Minibinder variants against a Streptomyces DUF317 domain-containing protein

The binder covers a patch of this Streptomyces DUF317 domain-containing protein made of two loops and a short helix. One loop presents a pair of glycines and a threonine, the other a proline and a glutamate, and the helix is largely nonpolar. All structures and outcomes here are model predictions, not experimental results.

Target sequence: MSTTPGPHAPSPTGAPGGREWLTDCHCAEPVLHLLTEEGWSIVTDGGTNIHCTSPDGAVYVGFLPETVEAALYDTLWLVSVEDPHTGARWTQKFTAGTPAQAVAGFVAALIATPTRACPVCR

Starting binder, 72 residues: SSLEEAVEAVREYLRGEGYDLTKEEAKEVIEHALERAQYARERGLILSPLARFLYAKFGVEVADEILEELLN

Backbone model:
Amino acid sequence: MSTTPGPHAPSPTGAPGGREWLTDCHCAEPVLHLLTEEGWSIVTDGGTNIHCTSPDGAVYVGFLPETVEAALYDTLWLVSVEDPHTGARWTQKFTAGTPAQAVAGFVAALIATPTRACPVCR
Amino acid sequence: SSLEEAVEAVREYLRGEGYDLTKEEAKEVIEHALERAQYARERGLILSPLARFLYAKFGVEVADEILEELLN
């Protein structure tokens, strides 16, 4: 039985486990790509802010670097959900440190959520 | 001072947008907007509405001086 000796073997890739994206991606592109594929309305406001609305109007996703909230509270992303049938609403905010792939994953989960009520919470 | 004038101008501008900022909050917003405006100028990008307001009211040179004061 032998093991490769040596105090430190170089990683076969530049990143252990391939998780550099956890701190690296800070643009809007992964989210915009997802939402374009899903047919959302995507509008800029004459600057770099980007406002996205789901086809049914229930979900808003904002990439908002040019806002008071970005300046004061580090709110780069705003996700707002309102069920048009019940009026129930909630929001989720993400800071500039949040990788865009993580925001895209959060939004993808909303898109994939079944239309049926949660069977546990009934 | 030009900074004090900018603070009051921005507080009034943003009051019209539904924000009621303190003077210190307005300084943070001005700093953020002008830093992003310098970035946009260097890259030929479109300025934000607040940055355009500040440049129109004070001129680019005075706005840059306001930013330098806020950063120091």

Binder helix 2 runs across the patch, with Glu25, Glu28 and Val29 against target Leu72, and His32 and Arg36 near target Pro65. Binder Leu14 and Tyr19 meet target Val68. Each round mutates the best design so far and is compared with it.

Round 1. H32L, in helix 2, is predicted to make the binder bind far worse. His32 hydrogen-bonds to the backbone of target Pro65 and rests against target Ala71, whereas the leucine variant cannot be placed reliably. Leucine's side chain cannot form that bond, a likely reason for the loss. The starting design stays.

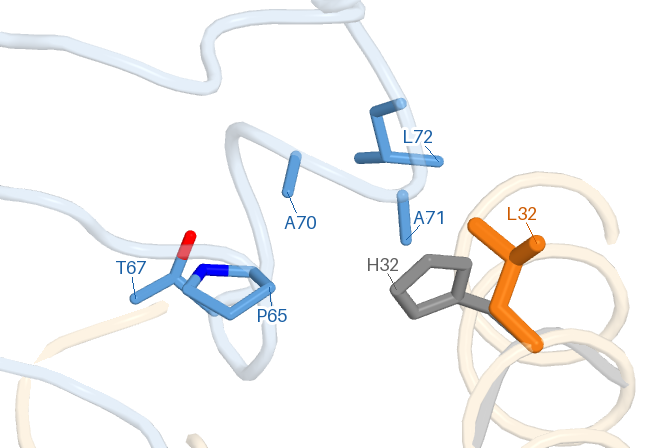
H32L is overlaid on the earlier pose near target Pro65 and Ala71, with the old side chain gray, the new one orange and target residues blue. Only one of the repeated predictions is pictured each time, with dashes for its possible hydrogen bonds; the text goes by what most predictions agree on, which may be fewer bonds.

Round 2. The binder is changed by Y19T+E25A+S48N, and a large impairment of binding is predicted. Beforehand, loop residue Tyr19 lies against target Val68 and hydrogen-bonds to target Glu69, Glu25 meets target Leu72, and loop residue Ser48 meets target Glu66. The variant has no dependable pose. Shorter side chains at 19 and 25 plausibly give up packing, but no single mutation can be blamed. None is kept.

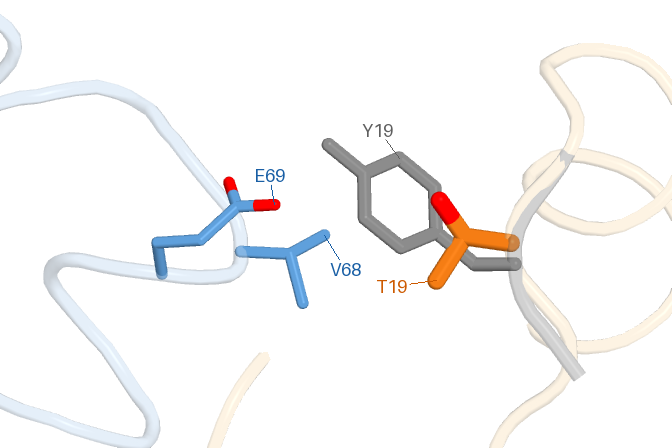
Y19T is overlaid on the earlier pose beside target Val68 and Glu69.

Round 3. The R36H variant shows reduced predicted binding. From helix 2, Arg36 hydrogen-bonds to target Thr48, lies along target Pro65 and Glu66, and forms a salt bridge with that glutamate. With histidine, the binder's placement is uncertain. A shorter, mostly neutral side chain probably suits this acidic spot less well, and arginine stays.

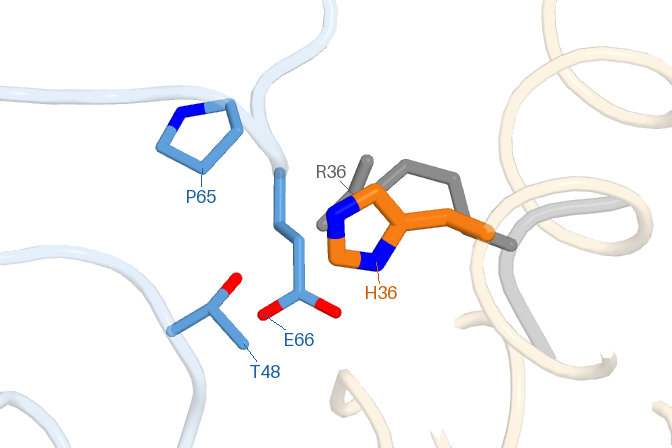
R36H is shown with target Thr48, Pro65 and Glu66.

Round 4. The model says R36E+I46L+S48Q greatly weakens the interface. The mutations replace Arg36 and Ser48, both against target Glu66, and loop residue Ile46, which grazes target Gly46 and Gly47. No trustworthy pose results. Repulsion between the new glutamate and target Glu66 is plausible, though not isolated here. The set is dropped.

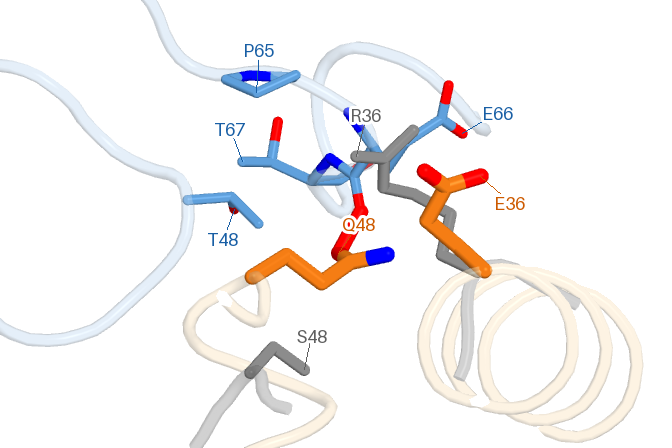
R36E+S48Q is shown with target Thr48, Pro65, Glu66 and Thr67.

Round 5. A40N, in helix 2, is predicted to make the binder bind far better. Ala40 has no stable contact with the target, while Asn40 hydrogen-bonds to target Glu66. The amide appears to supply both the reach and the hydrogen-bond donor that alanine lacks. A40N is carried forward.

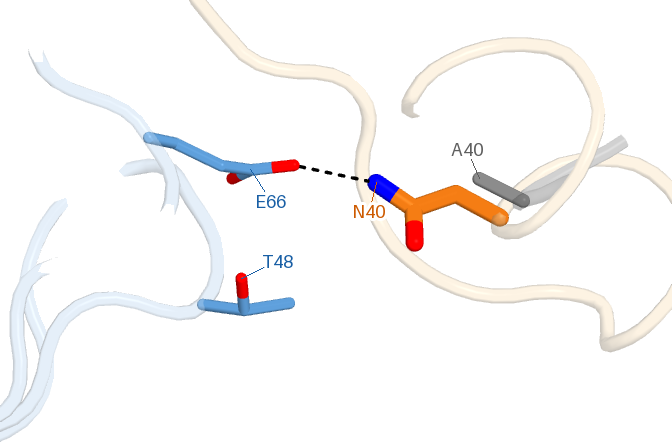
A40N is shown with target Thr48 and Glu66.

Round 6. The binder is changed by R36A, and predicted binding is severely impaired. Ala36 still touches target Glu66, but the salt bridge, the hydrogen bond to target Thr48 and the packing against target Pro65 all go. A methyl group seems too small to span the two target loops. Arg36 is retained.

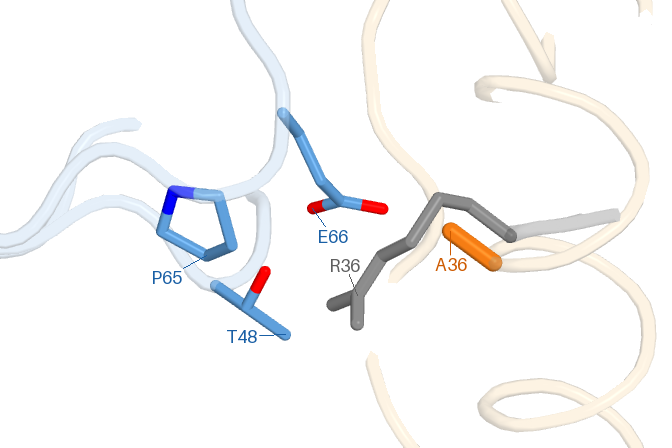
R36A is shown with target Thr48, Pro65 and Glu66.

Round 7. The N40T variant shows weaker binding in the model. Thr40 loses the hydrogen bond to target Glu66 and holds no lasting contact, although binder Val29 gains one with target Ala71. Threonine is polar too, but its hydroxyl sits closer to the backbone and probably falls short. Asn40 stays.

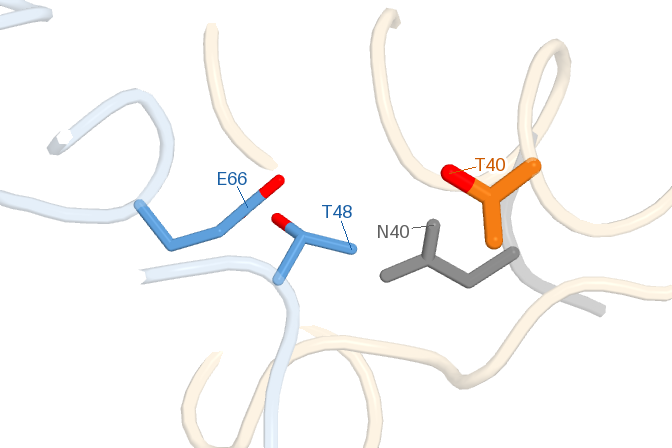
N40T is shown with target Thr48 and Glu66.

Round 8. The model says A33M, in helix 2, strengthens the interface. Where Ala33 makes no consistent contact, Met33 lies against target Glu66 and Thr67, and binder Val29 also picks up target Ala71. The long, flexible side chain likely fills space that alanine leaves open. A33M joins A40N in the best design so far.

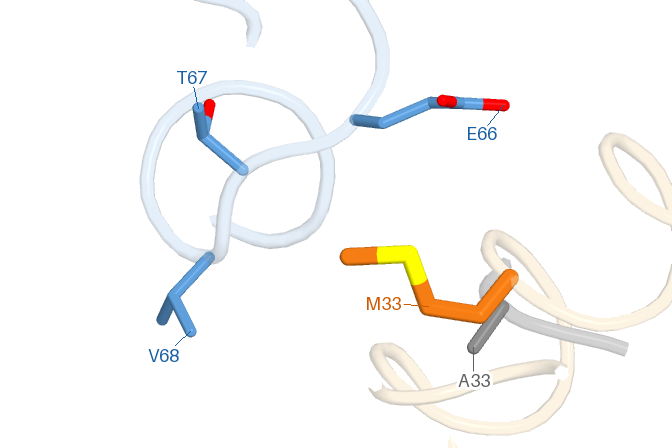
A33M is shown with target Glu66, Thr67 and Val68.

Round 9. I46V+L47P+R52A is predicted to make the binder bind better. In the binder's loop, Ile46 only brushes the target, whereas Val46 sits against target Gly46 and makes a backbone-to-backbone hydrogen bond with it. Pro47 gives up leucine's faint contact with the target glycines, and Ala52, in helix 3, loses arginine's hydrogen bond to the target Gly46 backbone. The salt bridge from binder Arg36 to target Glu66 also goes. A better-seated loop may outweigh these losses, though the credit cannot be divided. All three mutations are carried forward.

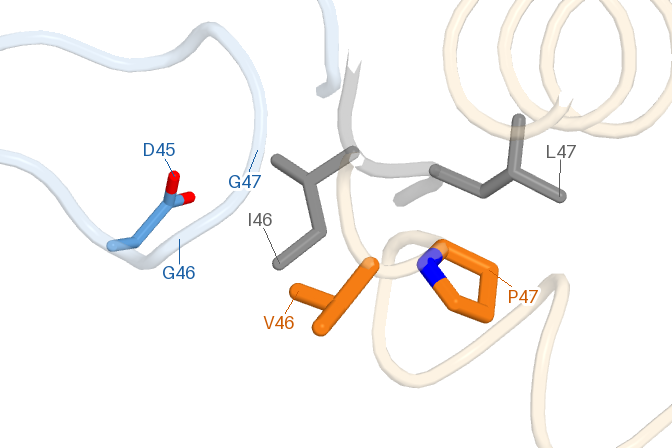
I46V+L47P is shown with target Asp45, Gly46 and Gly47.

Round 10. The binder is changed by M33E, and what follows is a large predicted loss of binding. Methionine's packing against target Glu66 and Thr67 gives way to a hydrogen bond with the Thr67 backbone, and binder Arg36 regains its salt bridge. These gains apparently cannot offset the lost packing and a negative charge beside target Glu66. Met33 stays.

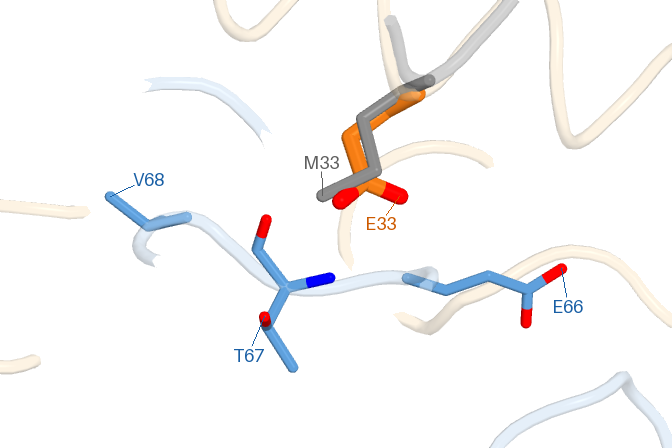
M33E is shown with target Glu66, Thr67 and Val68.

Round 11. The M33A+V46P+L71R variant shows reduced predicted binding. Ala33 no longer reaches target Glu66 and Thr67, and Pro46, which has no backbone NH, loses the bond and packing with target Gly46. Binder position 71, in helix 4, has no steady contact either way. The pose shifts and the binder's Arg36 salt bridge returns. Either lost contact site could account for the result, and the set is dropped.

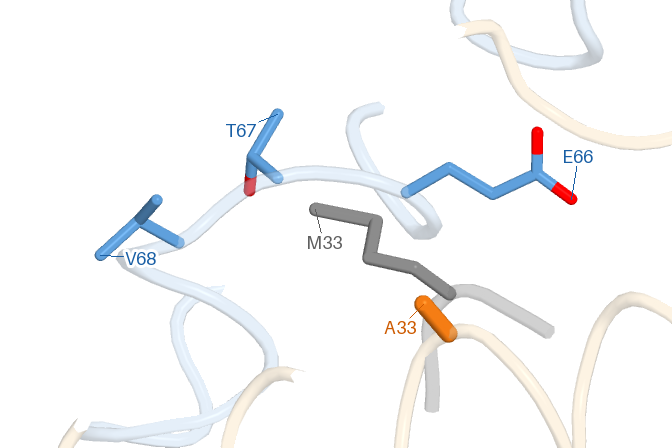
M33A is shown with target Glu66, Thr67 and Val68.

Round 12. The model says E28Y+E35A+N40S, all in helix 2, sharply weakens the interface. Glu28 rests on target Leu72, but Tyr28 only skims it and target Ala71. Ser40 trades the hydrogen bond to target Glu66 for glancing contact with that residue and target Thr48. Position 35 engages the target in neither form, and binder Arg36 recovers its salt bridge. Losing Asn40 probably contributes, as in round 7, but may not explain the whole drop. Nothing is kept.

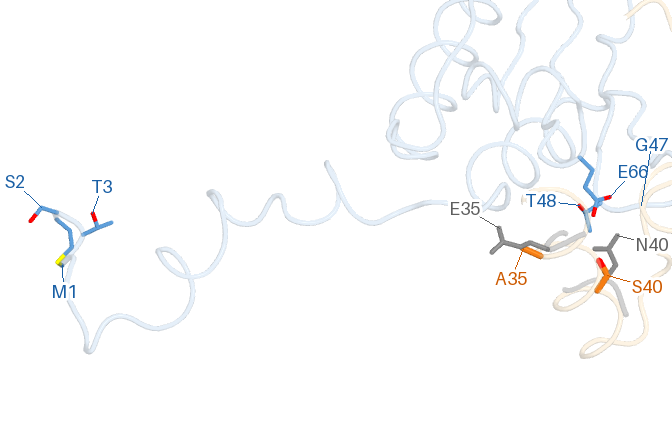
N40S+E35A is shown with target Gly47, Thr48 and Glu66.

Round 13. E28I is predicted to leave binding about the same. Isoleucine lies against target Leu72 as glutamate does, and the binder's Arg36 salt bridge reappears. This contact seems to depend on side-chain carbons, which both residues offer, more than on charge. The best design so far keeps Glu28.

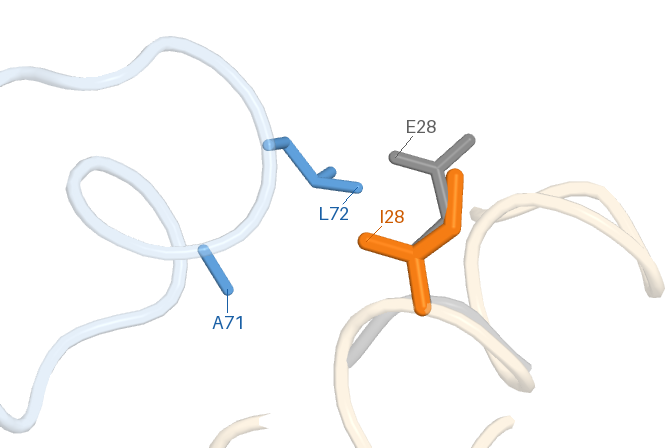
E28I is shown with target Ala71 and Leu72.

Round 14. The binder is changed by R36K, with essentially no net effect on predicted binding. Lys36 stays against target Glu66 but lacks arginine's hydrogen bond to target Thr48 and its contact with target Pro65. Set beside histidine and alanine, this suggests that length and positive charge matter more than those particular contacts. Arg36 remains.

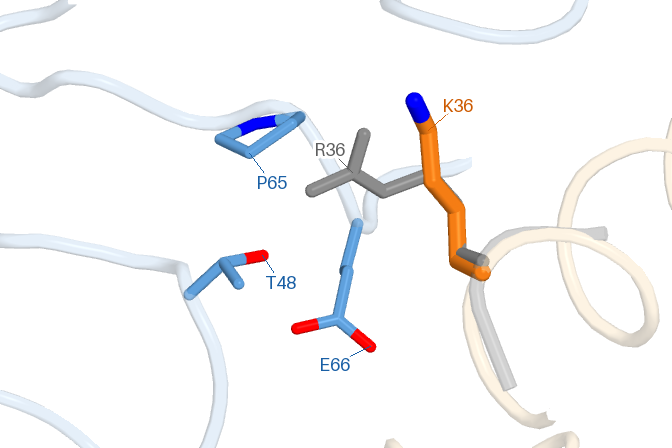
R36K is shown with target Thr48, Pro65 and Glu66.

Round 15. The V46T variant shows poorer modelled binding. Thr46 loses the backbone hydrogen bond and barely reaches target Gly46, while binder Arg36 regains its salt bridge. Threonine has nearly valine's shape, so a nonpolar side chain may be what helps seat this loop against the glycine. Val46 stays.

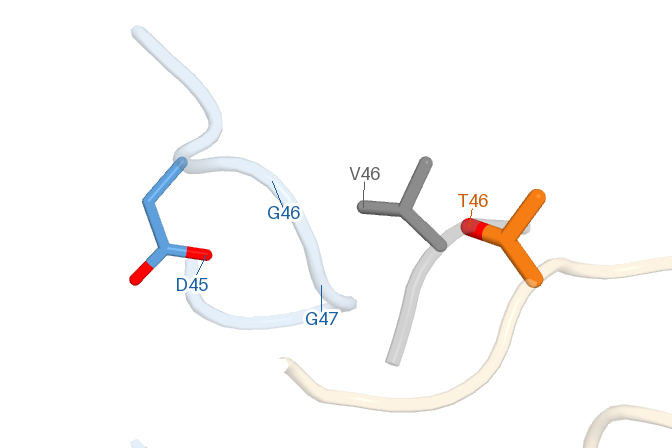
V46T is shown with target Asp45, Gly46 and Gly47.

Round 16. The model says E35N+L45S+L71F weakens the interface. Loop residue Leu45 covers target Gly47, a contact that Ser45 does not maintain. Binder positions 35 and 71 have no persistent contact before or after, and the Arg36 salt bridge to target Glu66 returns. Lost leucine packing is the most direct explanation, though it is not tested alone. The set is dropped.

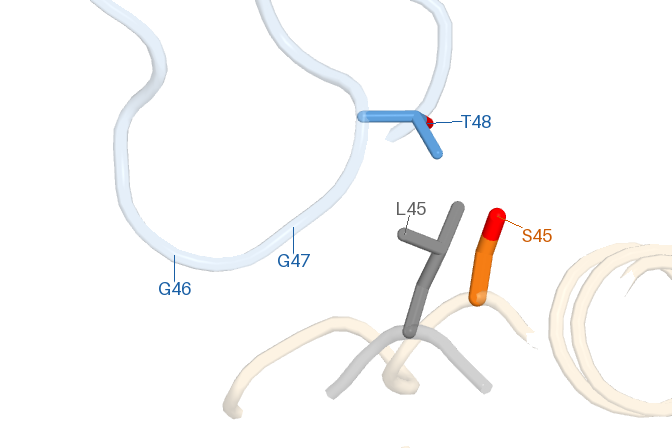
L45S is shown with target Gly46, Gly47 and Thr48.

Round 17. E31F+E35D+N40I, all in helix 2, is predicted to make the binder bind far worse. Ile40 leans on target Thr48 and loses the hydrogen bond to target Glu66, although binder Ser48 gains a backbone hydrogen bond with that glutamate. Positions 31 and 35 hold no regular contact in either design, so contacts cannot explain any part they play. The missing amide is again a likely factor, and none of the three is kept.

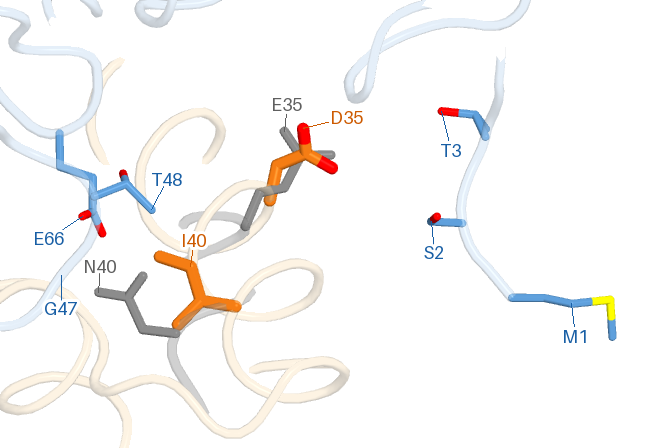
N40I+E35D is shown with target Gly47, Thr48 and Glu66.

Round 18. The binder is changed by N40Y, and predicted binding is impaired. Tyr40 settles against target Thr48 without bonding to target Glu66, and binder Arg36 recovers its salt bridge. Tyrosine can donate a hydrogen bond, but its ring probably holds the hydroxyl in an unsuitable place. Asn40 stays.

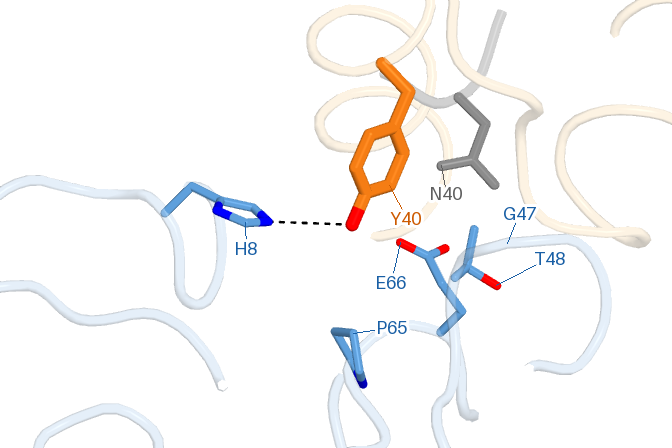
N40Y is shown with target Thr48, Pro65 and Glu66.

The best design overall comes from round 9 and carries A33M+A40N+I46V+L47P+R52A. It is predicted to bind far better than the start, with a confidently modelled interface.

Its sequence: SSLEEAVEAVREYLRGEGYDLTKEEAKEVIEHMLERAQYNRERGLVPSPLAAFLYAKFGVEVADEILEELLN

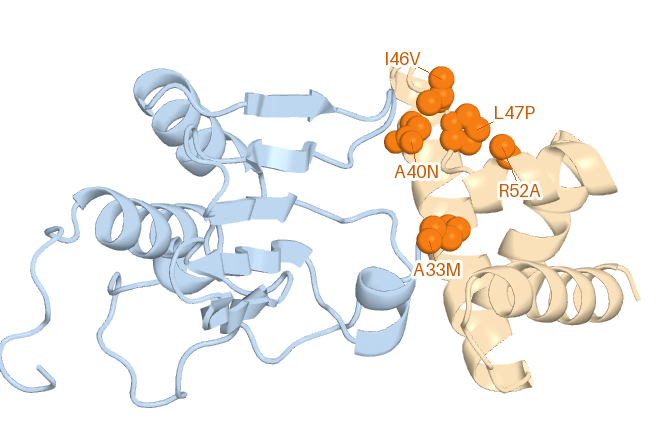
The whole final complex shows the target in pale blue and the binder in pale orange, with side chains that differ from the start as orange spheres.

The predictions favor a binder helix that surrounds target Pro65, Glu66 and Thr67. On that helix they favor histidine at 32 to bond with the target backbone, a long nonpolar residue such as methionine at 33, arginine or lysine at 36, and asparagine at 40 to bond with target Glu66. A salt bridge from position 36 is a poor guide by itself, since the best design lacks it and several weaker variants have it.

Against the target's glycine pair, the predictions favor a nonpolar binder loop, with Val46 making a backbone hydrogen bond and, on less direct evidence, Leu45 alongside. Binder Pro47 and Ala52 are supported only in combination with Val46. Binder Leu14, Tyr19, Glu25 and Val29 cover the target helix and Tyr39 meets target Thr48, but none is tested alone. Binder position 28 accepts glutamate or isoleucine.

The changes the predictions disfavor on the binder are leucine at 32, an acidic residue at 33 beside target Glu66, shorter side chains at 36, threonine at 46, and every tested replacement of the amide at 40.